A nanobody against a GST N-terminal domain-containing protein

The surface we are looking at is a short stretch of strand and the helix beside it, where valines and a tyrosine lie among charged side chains. It belongs to a GST N-terminal domain-containing protein, and a nanobody covered it, mostly with its CDR3 loop. The structures were computed rather than measured, and so was every verdict on whether a replacement strengthened binding, weakened it or left it alone.

Here is the target: MLELYHFESCPYCQKVRNKLEELDVSYVSHPSLQGSRNRERAKKLTAEVQFPLLVDTDRNVVMIESDDICKYLEEHYGKRKS

And here is the starting nanobody, our first lead: QVQLVESGGGLVQAGGSLRLSCAASGRTASLSDMGWFRQAPGKEREIVGAIRWRSGRTYYADSVRGRVTISRDYAQNTVYLQMNSLKPEDTAVYYCAATSIIQLTDDVEKWIFMYWGQGTQVTVSS

Modelled complex:
């Protein structure tokens, strides 16, 4: 299951949301505005909290940096095979 | 954002030893793990072992356990693979790998690496 910690006004988050849309990949959205429960939850996932933050529970990984996240998505979710 | 340069490959006789090095450069402050993979002709690339970059804890594939040692020079962003008691079946291209991904499991065969070196050939003759 993919989980994205993000917020609407974040341009780097938009880059990741666009990639997920391009790849037709479903994910759980965790809106993470300043002061939110989701932002506090994200702080427990990594020592450096930045947004976007992606969790892949099927692969047991957490990642930050929008370019790294997009590269990961392309490599692991980028090919649709029936 | 991270460049990896391997060195130390070559030809070695069975039973011999070889030490590979991999220097990382670029955006190295966020590195979580580094590791070594190999790919023999006609086979899939497989992990040899890896190291948690900050803690120095090492992990090894079962096929090489007891014959290889991974170490690091944290200050120089360099990881090493010491291979001993080499066998002809160890012949492969060896790749250095690195990642900024945080791996939540200790099962090193499931770890995901994002940056790769060009590879260095290791040939073990009988």
């Amino acid at each position: 299951m993919l989980e994205l910690y993000h917020f609407e006004s974040c341009p780097y988050c938009q880059k990741v949301r666009n990639k997920l849309e391009e790849l037709d990949v479903s994910y759980v959205s965790h809106p993470s505005l300043q002061g939110s429960r989701n932002r506090e939850r994200a702080k427990k996932l990594t020592a450096e909290v930045q947004f976007p933050l992606l969790v892949d529970t099927d692969r047991n990984v957490v990642m930050i940096e929008s370019d790294d996240i997009c590269k990961y998505l392309e490599e692991h979710y980028g090919k649709r095979k029936s | 954002q991270v460049q990896l340069v391997e060195s130390g490959g070559g030809l070695v006789q069975a039973g011999g030893s070889l030490r590979l090095s991999c220097a990382a450069s670029g955006r190295t402050a966020s590195l979580s793990d580094m590791g070594w993979f190999r790919q023999a002709p006609g086979k899939e690339r497989e992990i040899v072992g890896a190291i948690r970059w900050r803690s120095g804890r090492t992990y090894y594939a079962d096929s090489v356990r007891g014959r290889v040692t991974i170490s690091r020079d944290y200050a120089q962003n360099t990881v090493y693979l010491q291979m001993n008691s080499l066998k002809p079946e160890d012949t492969a291209v060896y790749y250095c790998a690195a990642t900024s991904i945080i791996q939540l499991t200790d099962d090193v065969e499931k770890w995901i690496f994002m940056y790769w070196g060009q590879g260095t050939q290791v040939t073990v003759s009988s």

Numbering runs sequentially along each chain, not by an antibody scheme. In the binder's CDR3, I102 and L104 made backbone hydrogen bonds with the target strand at V62 and N60. Binder I101, I112 and M114 lay against the strand and helix, while S100 and Y115 hydrogen-bonded to target D68. From CDR1, R27 formed a salt bridge with target E65.

1. The first round combined S100D and I112G, and predicted binding was far weaker. Binder S100 had hydrogen-bonded to target D68, and I112 had rested on target R59, Y72 and H76. The variant could not be placed reliably. An acid facing an acid and the loss of a hydrophobic side chain were both plausible causes.

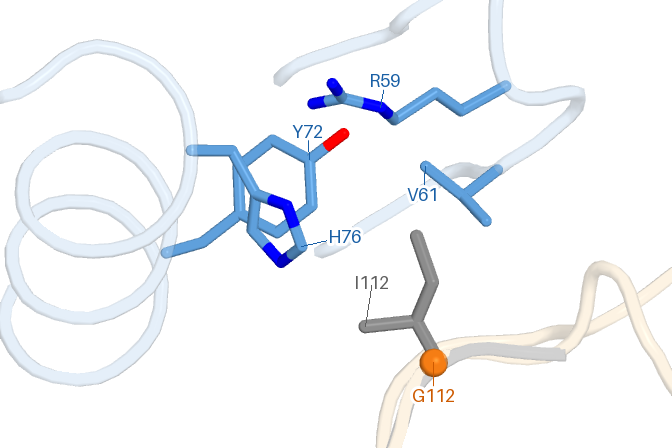
I112G, laid onto the earlier pose near target R59, Y72 and H76, with the old side chain gray, the new residue orange and the target blue. Here and below, any dashes link polar atoms that lie close in one sampled model; the text counts only contacts that most of the models share.

2. With I102M and Q103E, the design came out far behind in the prediction. Binder I102 had sat against target V62, whereas Q103 had only grazed N60 and V61. No dependable binding geometry emerged, so we cannot divide the blame.

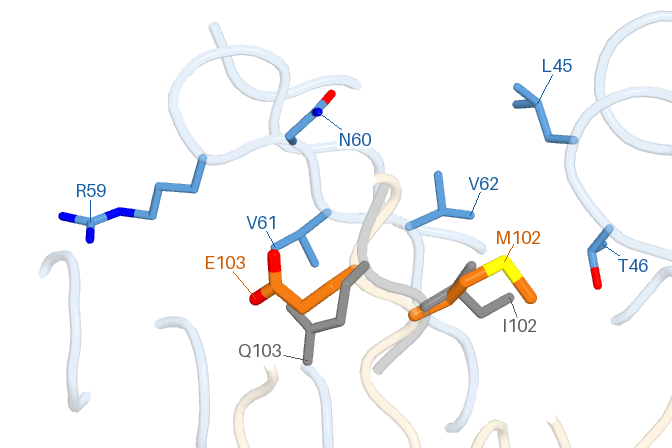
I102M and Q103E beside target T46, N60, V61 and V62.

3. I102W with M114Y was much less likely to bind, by the model. The original side chains had met target V62 on the strand and D68 and K71 on the helix. Two bulky rings may have been hard to accommodate, but there was no trustworthy complex to inspect.

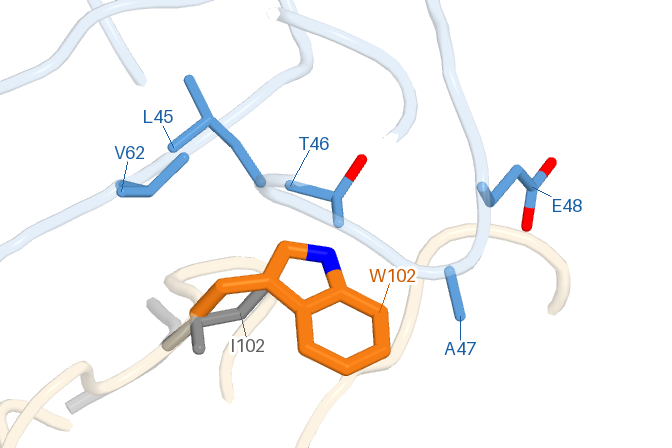
I102W near target L45, T46, E48 and V62.

4. Next came I102Y and L104F, a pair predicted to bind far more weakly. Both binder positions had been hydrogen-bonded to the backbone of the target strand, and now the nanobody's placement was uncertain. Such pairing needs a close approach, which aromatic side chains might have obstructed.

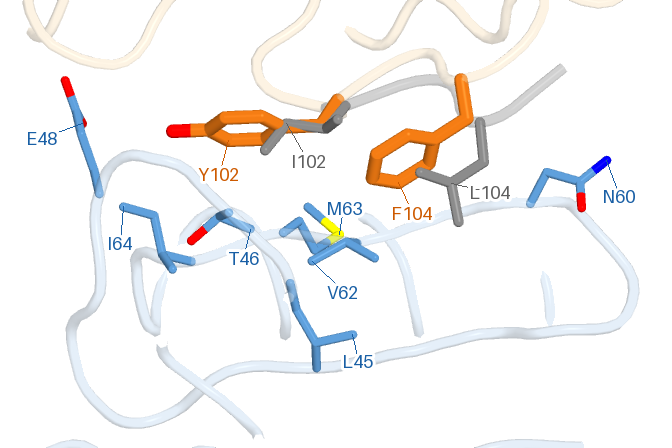
I102Y and L104F with target T46, N60 and V62.

5. L104E alone left predicted binding far weaker. The leucine had covered target N60, V61 and V62, and the glutamate variant found no convincing fit. Pressing a carboxylate against valines strips away its water without offering a partner, which probably explains the loss.

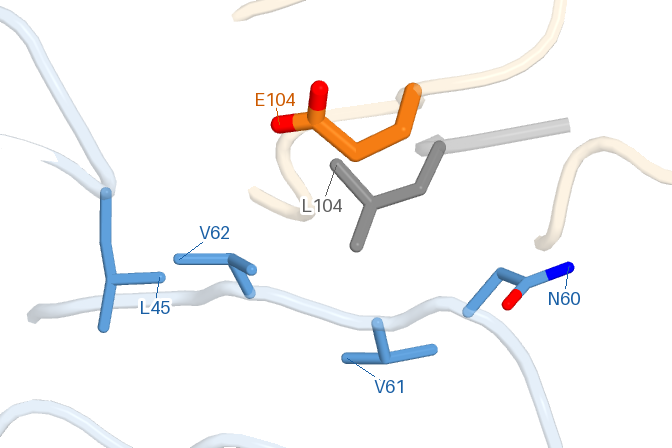
L104E next to target N60, V61 and V62.

6. S30R and Q103N together came out far ahead in the prediction, and both were carried forward in the current lead. In CDR1, S30 had made no lasting contact, but R30 formed salt bridges with target E48 and E65 and leaned on I64 and E65. Binder N103 only brushed the strand, as the glutamine had, and I101 gained contact with target M63. The arginine reaching two acids was the likelier cause, although neither replacement was tested alone.

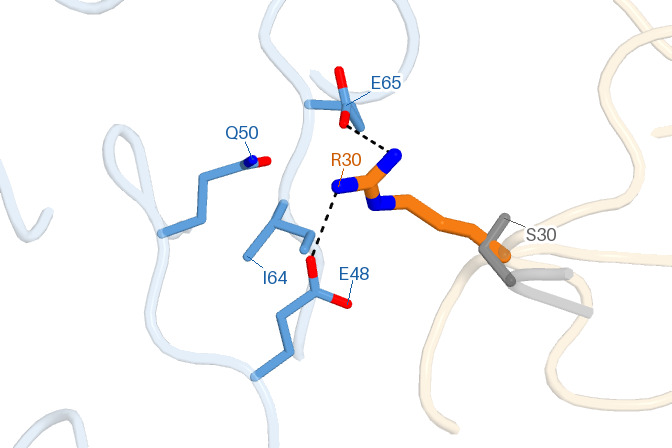
S30R among target E48, Q50, I64 and E65.

7. L104G was predicted to bind much more weakly than the current lead. Glycine kept the backbone pairing with target N60 but lost the leucine's packing against N60 and V62. New hydrogen bonds, including binder R30 to target Q50 and binder M114 to target K71, did not compensate. So the side chain itself seems to have mattered here.

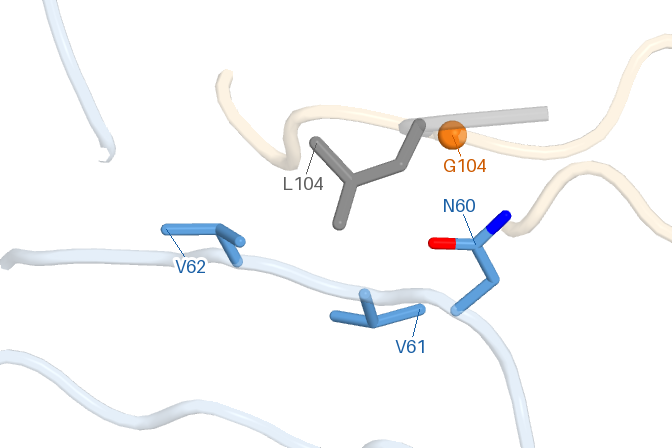
L104G alongside target N60, V61 and V62.

8. Pairing S100D with L104G also put the design far behind in the prediction. In the current lead, S100 hardly reached target D68, while L104 lay on N60 and V62. Unlike L104G alone, this variant had no reliable placement, hinting that an aspartate near target D68 added trouble of its own.

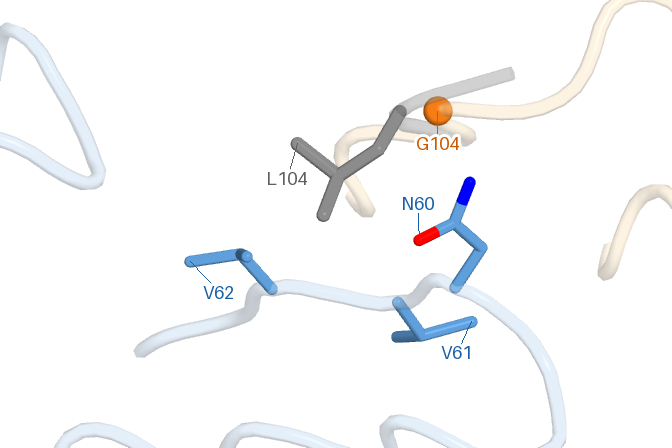
The L104G half of the pair, with target N60, V61 and V62.

9. After I101L, predicted binding was about the same, and the replacement was not kept. Leucine held on to target M63 and Y72 but let go of V61, while binder R30 gained a hydrogen bond to target Q50. This hydrophobic patch apparently tolerated a change in branching.

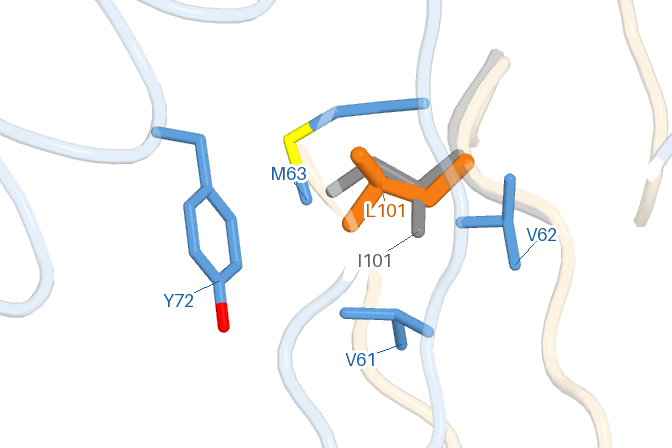
I101L facing target V61, M63 and Y72.

10. I102Y and M114W made the nanobody far less likely to bind, by the model. Y102 preserved the isoleucine's contacts with target T46 and V62, backbone bond included. W114 lay on target K71 and Y72 instead of D68 and K71, and binder I112 lost its hold on Y72 and H76. The tryptophan may have crowded I112 away, though the tyrosine could also have contributed.

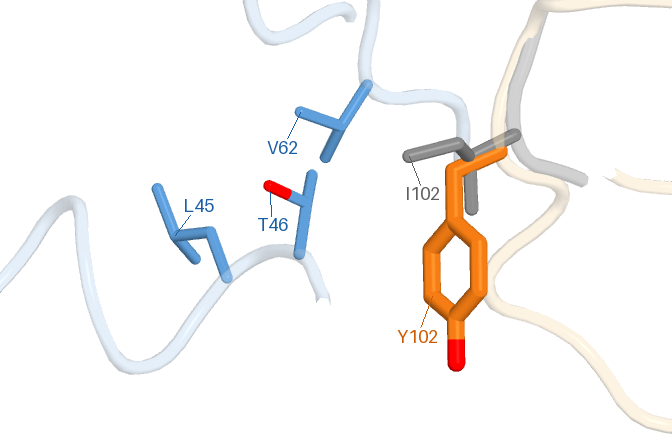
I102Y beside target L45, T46 and V62.

11. R57K with S100R was predicted to bind more tightly, and both replacements entered the current lead. Position 57, in CDR2, made no stable target contact before or after. Where S100 had scarcely touched target D68, R100 formed a salt bridge, although binder R30 lost its packing on target E65. The new charge pair was the probable source of the gain, but this round did not isolate it.

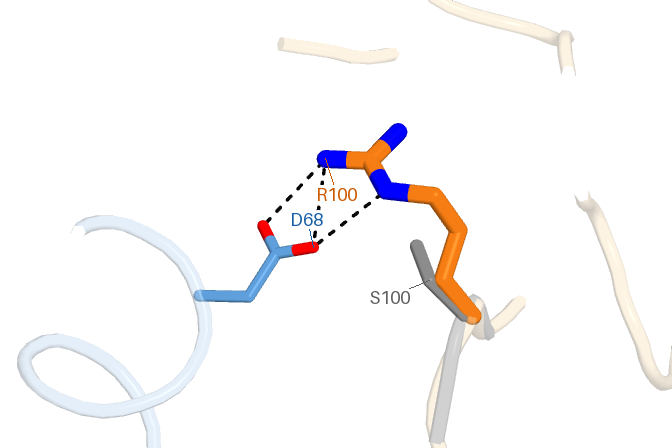
S100R opposite target D68.

12. Predicted binding became far weaker with R100D and I102G. These replacements put a like charge in place of the partner for target D68 and removed the side chain that had covered target T46 and V62. Either could explain why no credible complex was found.

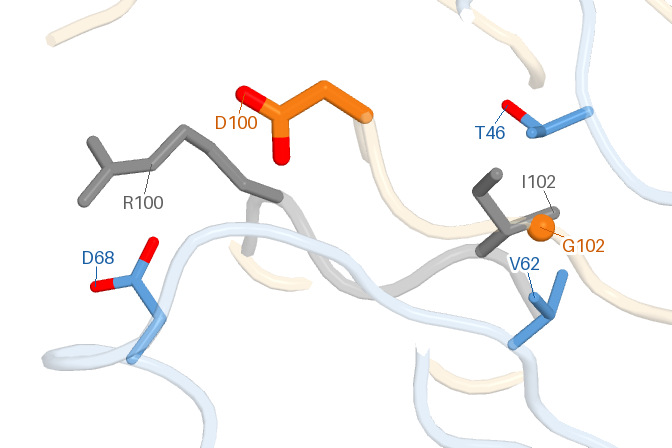
R100D and I102G with target T46, V62 and D68.

13. M114K came out behind in the prediction. The lysine exchanged methionine's packing on target D68 and K71 for contact with Y72, a salt bridge to E75 and a hydrogen bond to H76. That sounds attractive, but look at the neighbors: binder I112 lost target Y72 and H76, and binder Y115 lost its hydrogen bond to D68. Those losses presumably outweighed the gains.

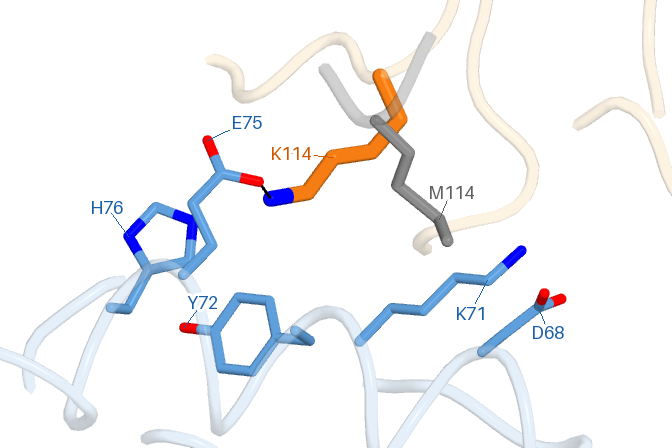
M114K among target D68, K71, Y72, E75 and H76.

14. I101V finished roughly level in the prediction, so the current lead stood. The shorter valine retained target V61 and M63 but no longer reached Y72. Binder M114 shifted from target D68 to Y72, and binder R27 picked up a salt bridge with D68, perhaps offsetting the loss.

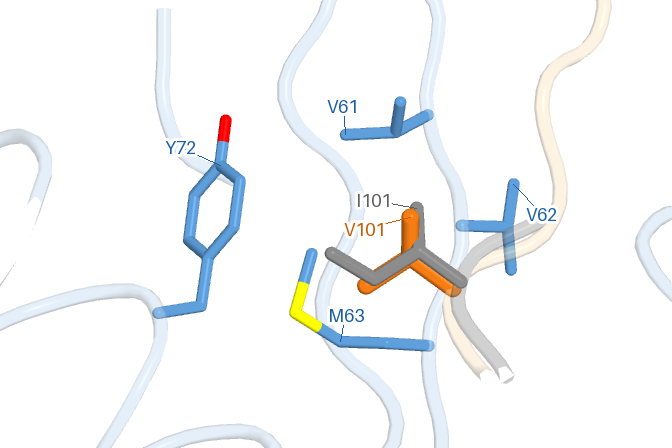
I101V near target V61, M63 and Y72.

15. With I112D, the design was predicted to bind far more weakly. Isoleucine had spanned target R59, Y72 and H76, whereas aspartate made only a salt bridge with R59. Binder M114 and Y115 also came away from target K71. One charge pair was apparently a poor trade for nonpolar contact with two rings.

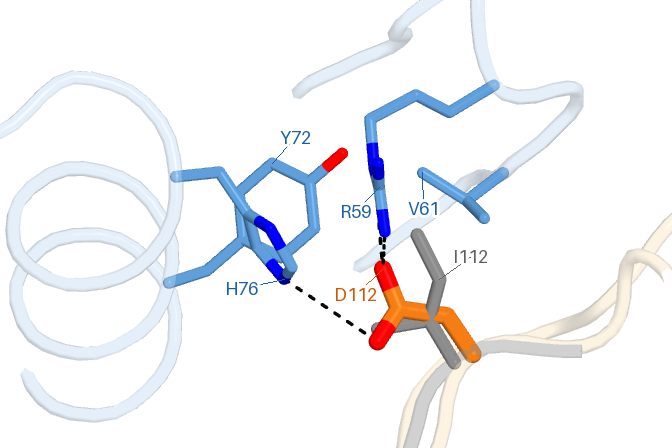
I112D facing target R59, Y72 and H76.

16. I101S plus I102V fell far behind in the prediction. Of target V61, M63 and Y72, S101 retained only M63. V102 kept its backbone bond but lost the packing on target T46 and V62. Extra contacts from binder R30 did not rescue the design, and the likely problem was a thinner hydrophobic center.

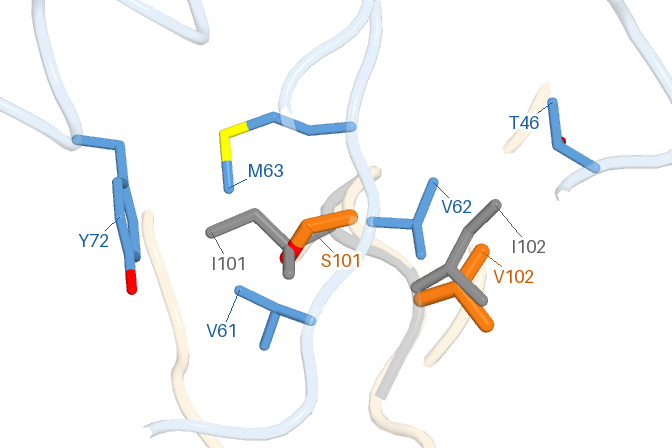
I101S and I102V with target T46, V61, V62, M63 and Y72.

17. On its own, I102N weakened predicted binding. Asparagine maintained both the backbone bond and the packing with target V62 but lost T46, while binder L104 regained target V61. A polar amide probably suited this spot less well than a branched hydrocarbon.

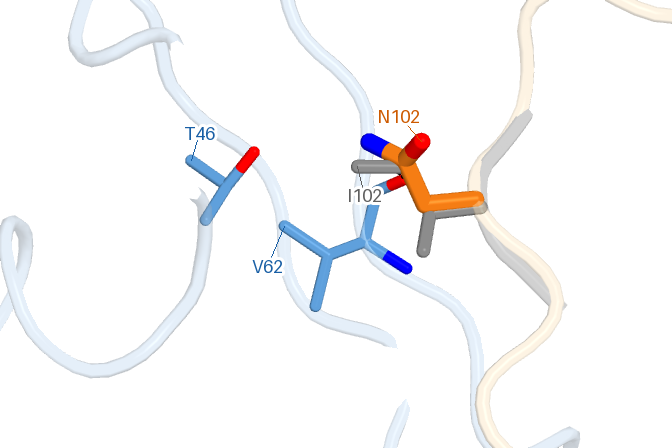
I102N next to target T46 and V62.

18. M114L gave stronger predicted binding and joined the current lead. Leucine kept methionine's contacts with target D68 and K71 and added Y72, and binder R27 gained a salt bridge with target D67. Lysine and tryptophan had reached Y72 too, but in those variants binder I112 lost it. The compact leucine seems to have been able to share the ring.

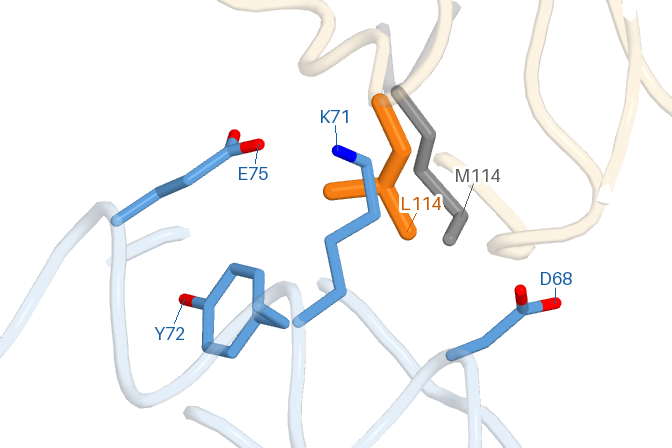
M114L beside target D68, K71, Y72 and E75.

19. D33R together with R52N was far less likely to bind, by the model. Neither binder position, in CDR1 and CDR2 respectively, touched the target consistently before or after. The contacts did not explain this result.

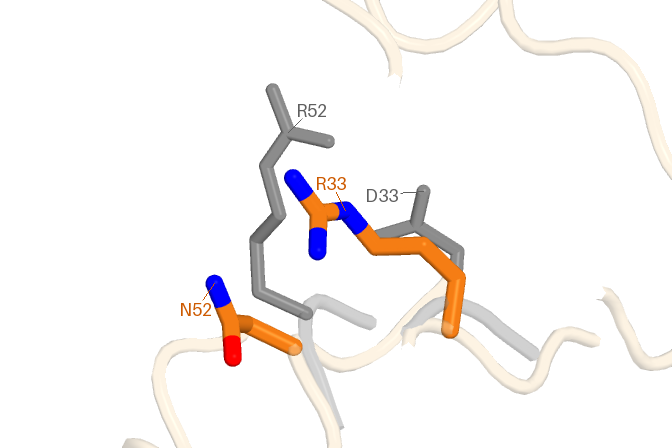
D33R and R52N, with no target residue close enough to be drawn.

The best design overall was therefore the one from round 18, carrying S30R, R57K, S100R, Q103N and M114L. It came out far ahead of the starting nanobody in the prediction, and its interface was modelled with confidence.

Here is its sequence: QVQLVESGGGLVQAGGSLRLSCAASGRTARLSDMGWFRQAPGKEREIVGAIRWRSGKTYYADSVRGRVTISRDYAQNTVYLQMNSLKPEDTAVYYCAATRIINLTDDVEKWIFLYWGQGTQVTVSS

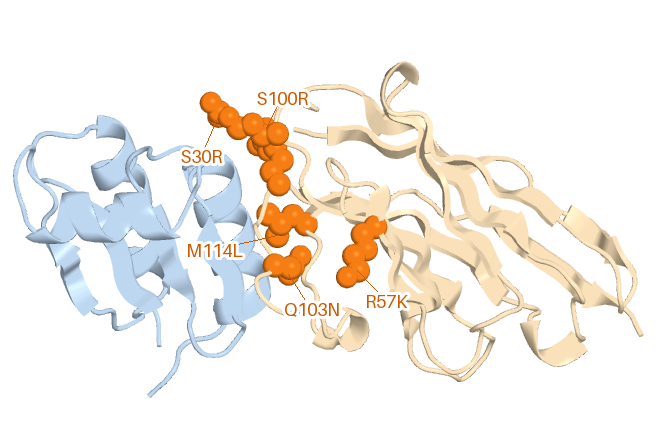
The whole final complex, with the target pale blue, the binder pale orange and the side chains that differ from the start as orange spheres.

So what did this target want from a binder? The predictions favored an aliphatic center in CDR3. Binder I102 and L104 paired with the backbone of the target strand and covered V62 with their side chains, while I112 and L114 shared target Y72 on the helix. Position 101 was more forgiving, accepting isoleucine, leucine or valine about equally.

Around that center, the favored designs set arginines against the target's acids: binder R27 with E65 and D67, R30 with E48 and E65, and R100 with D68, which also took a hydrogen bond from binder Y115. Binder K57 and N103 came along in successful pairs, with no evidence of a benefit of their own.

The predictions argued against an acid at binder position 104 or 112, glycine at 104, asparagine at 102 and lysine at 114. On the less direct evidence of paired replacements, they also disfavored aspartate at 100, aromatic rings at 102, 104 and 114, shrinking 101 and 102 together, and D33R with R52N. Above all, they favored new salt bridges when the hydrophobic center stayed intact.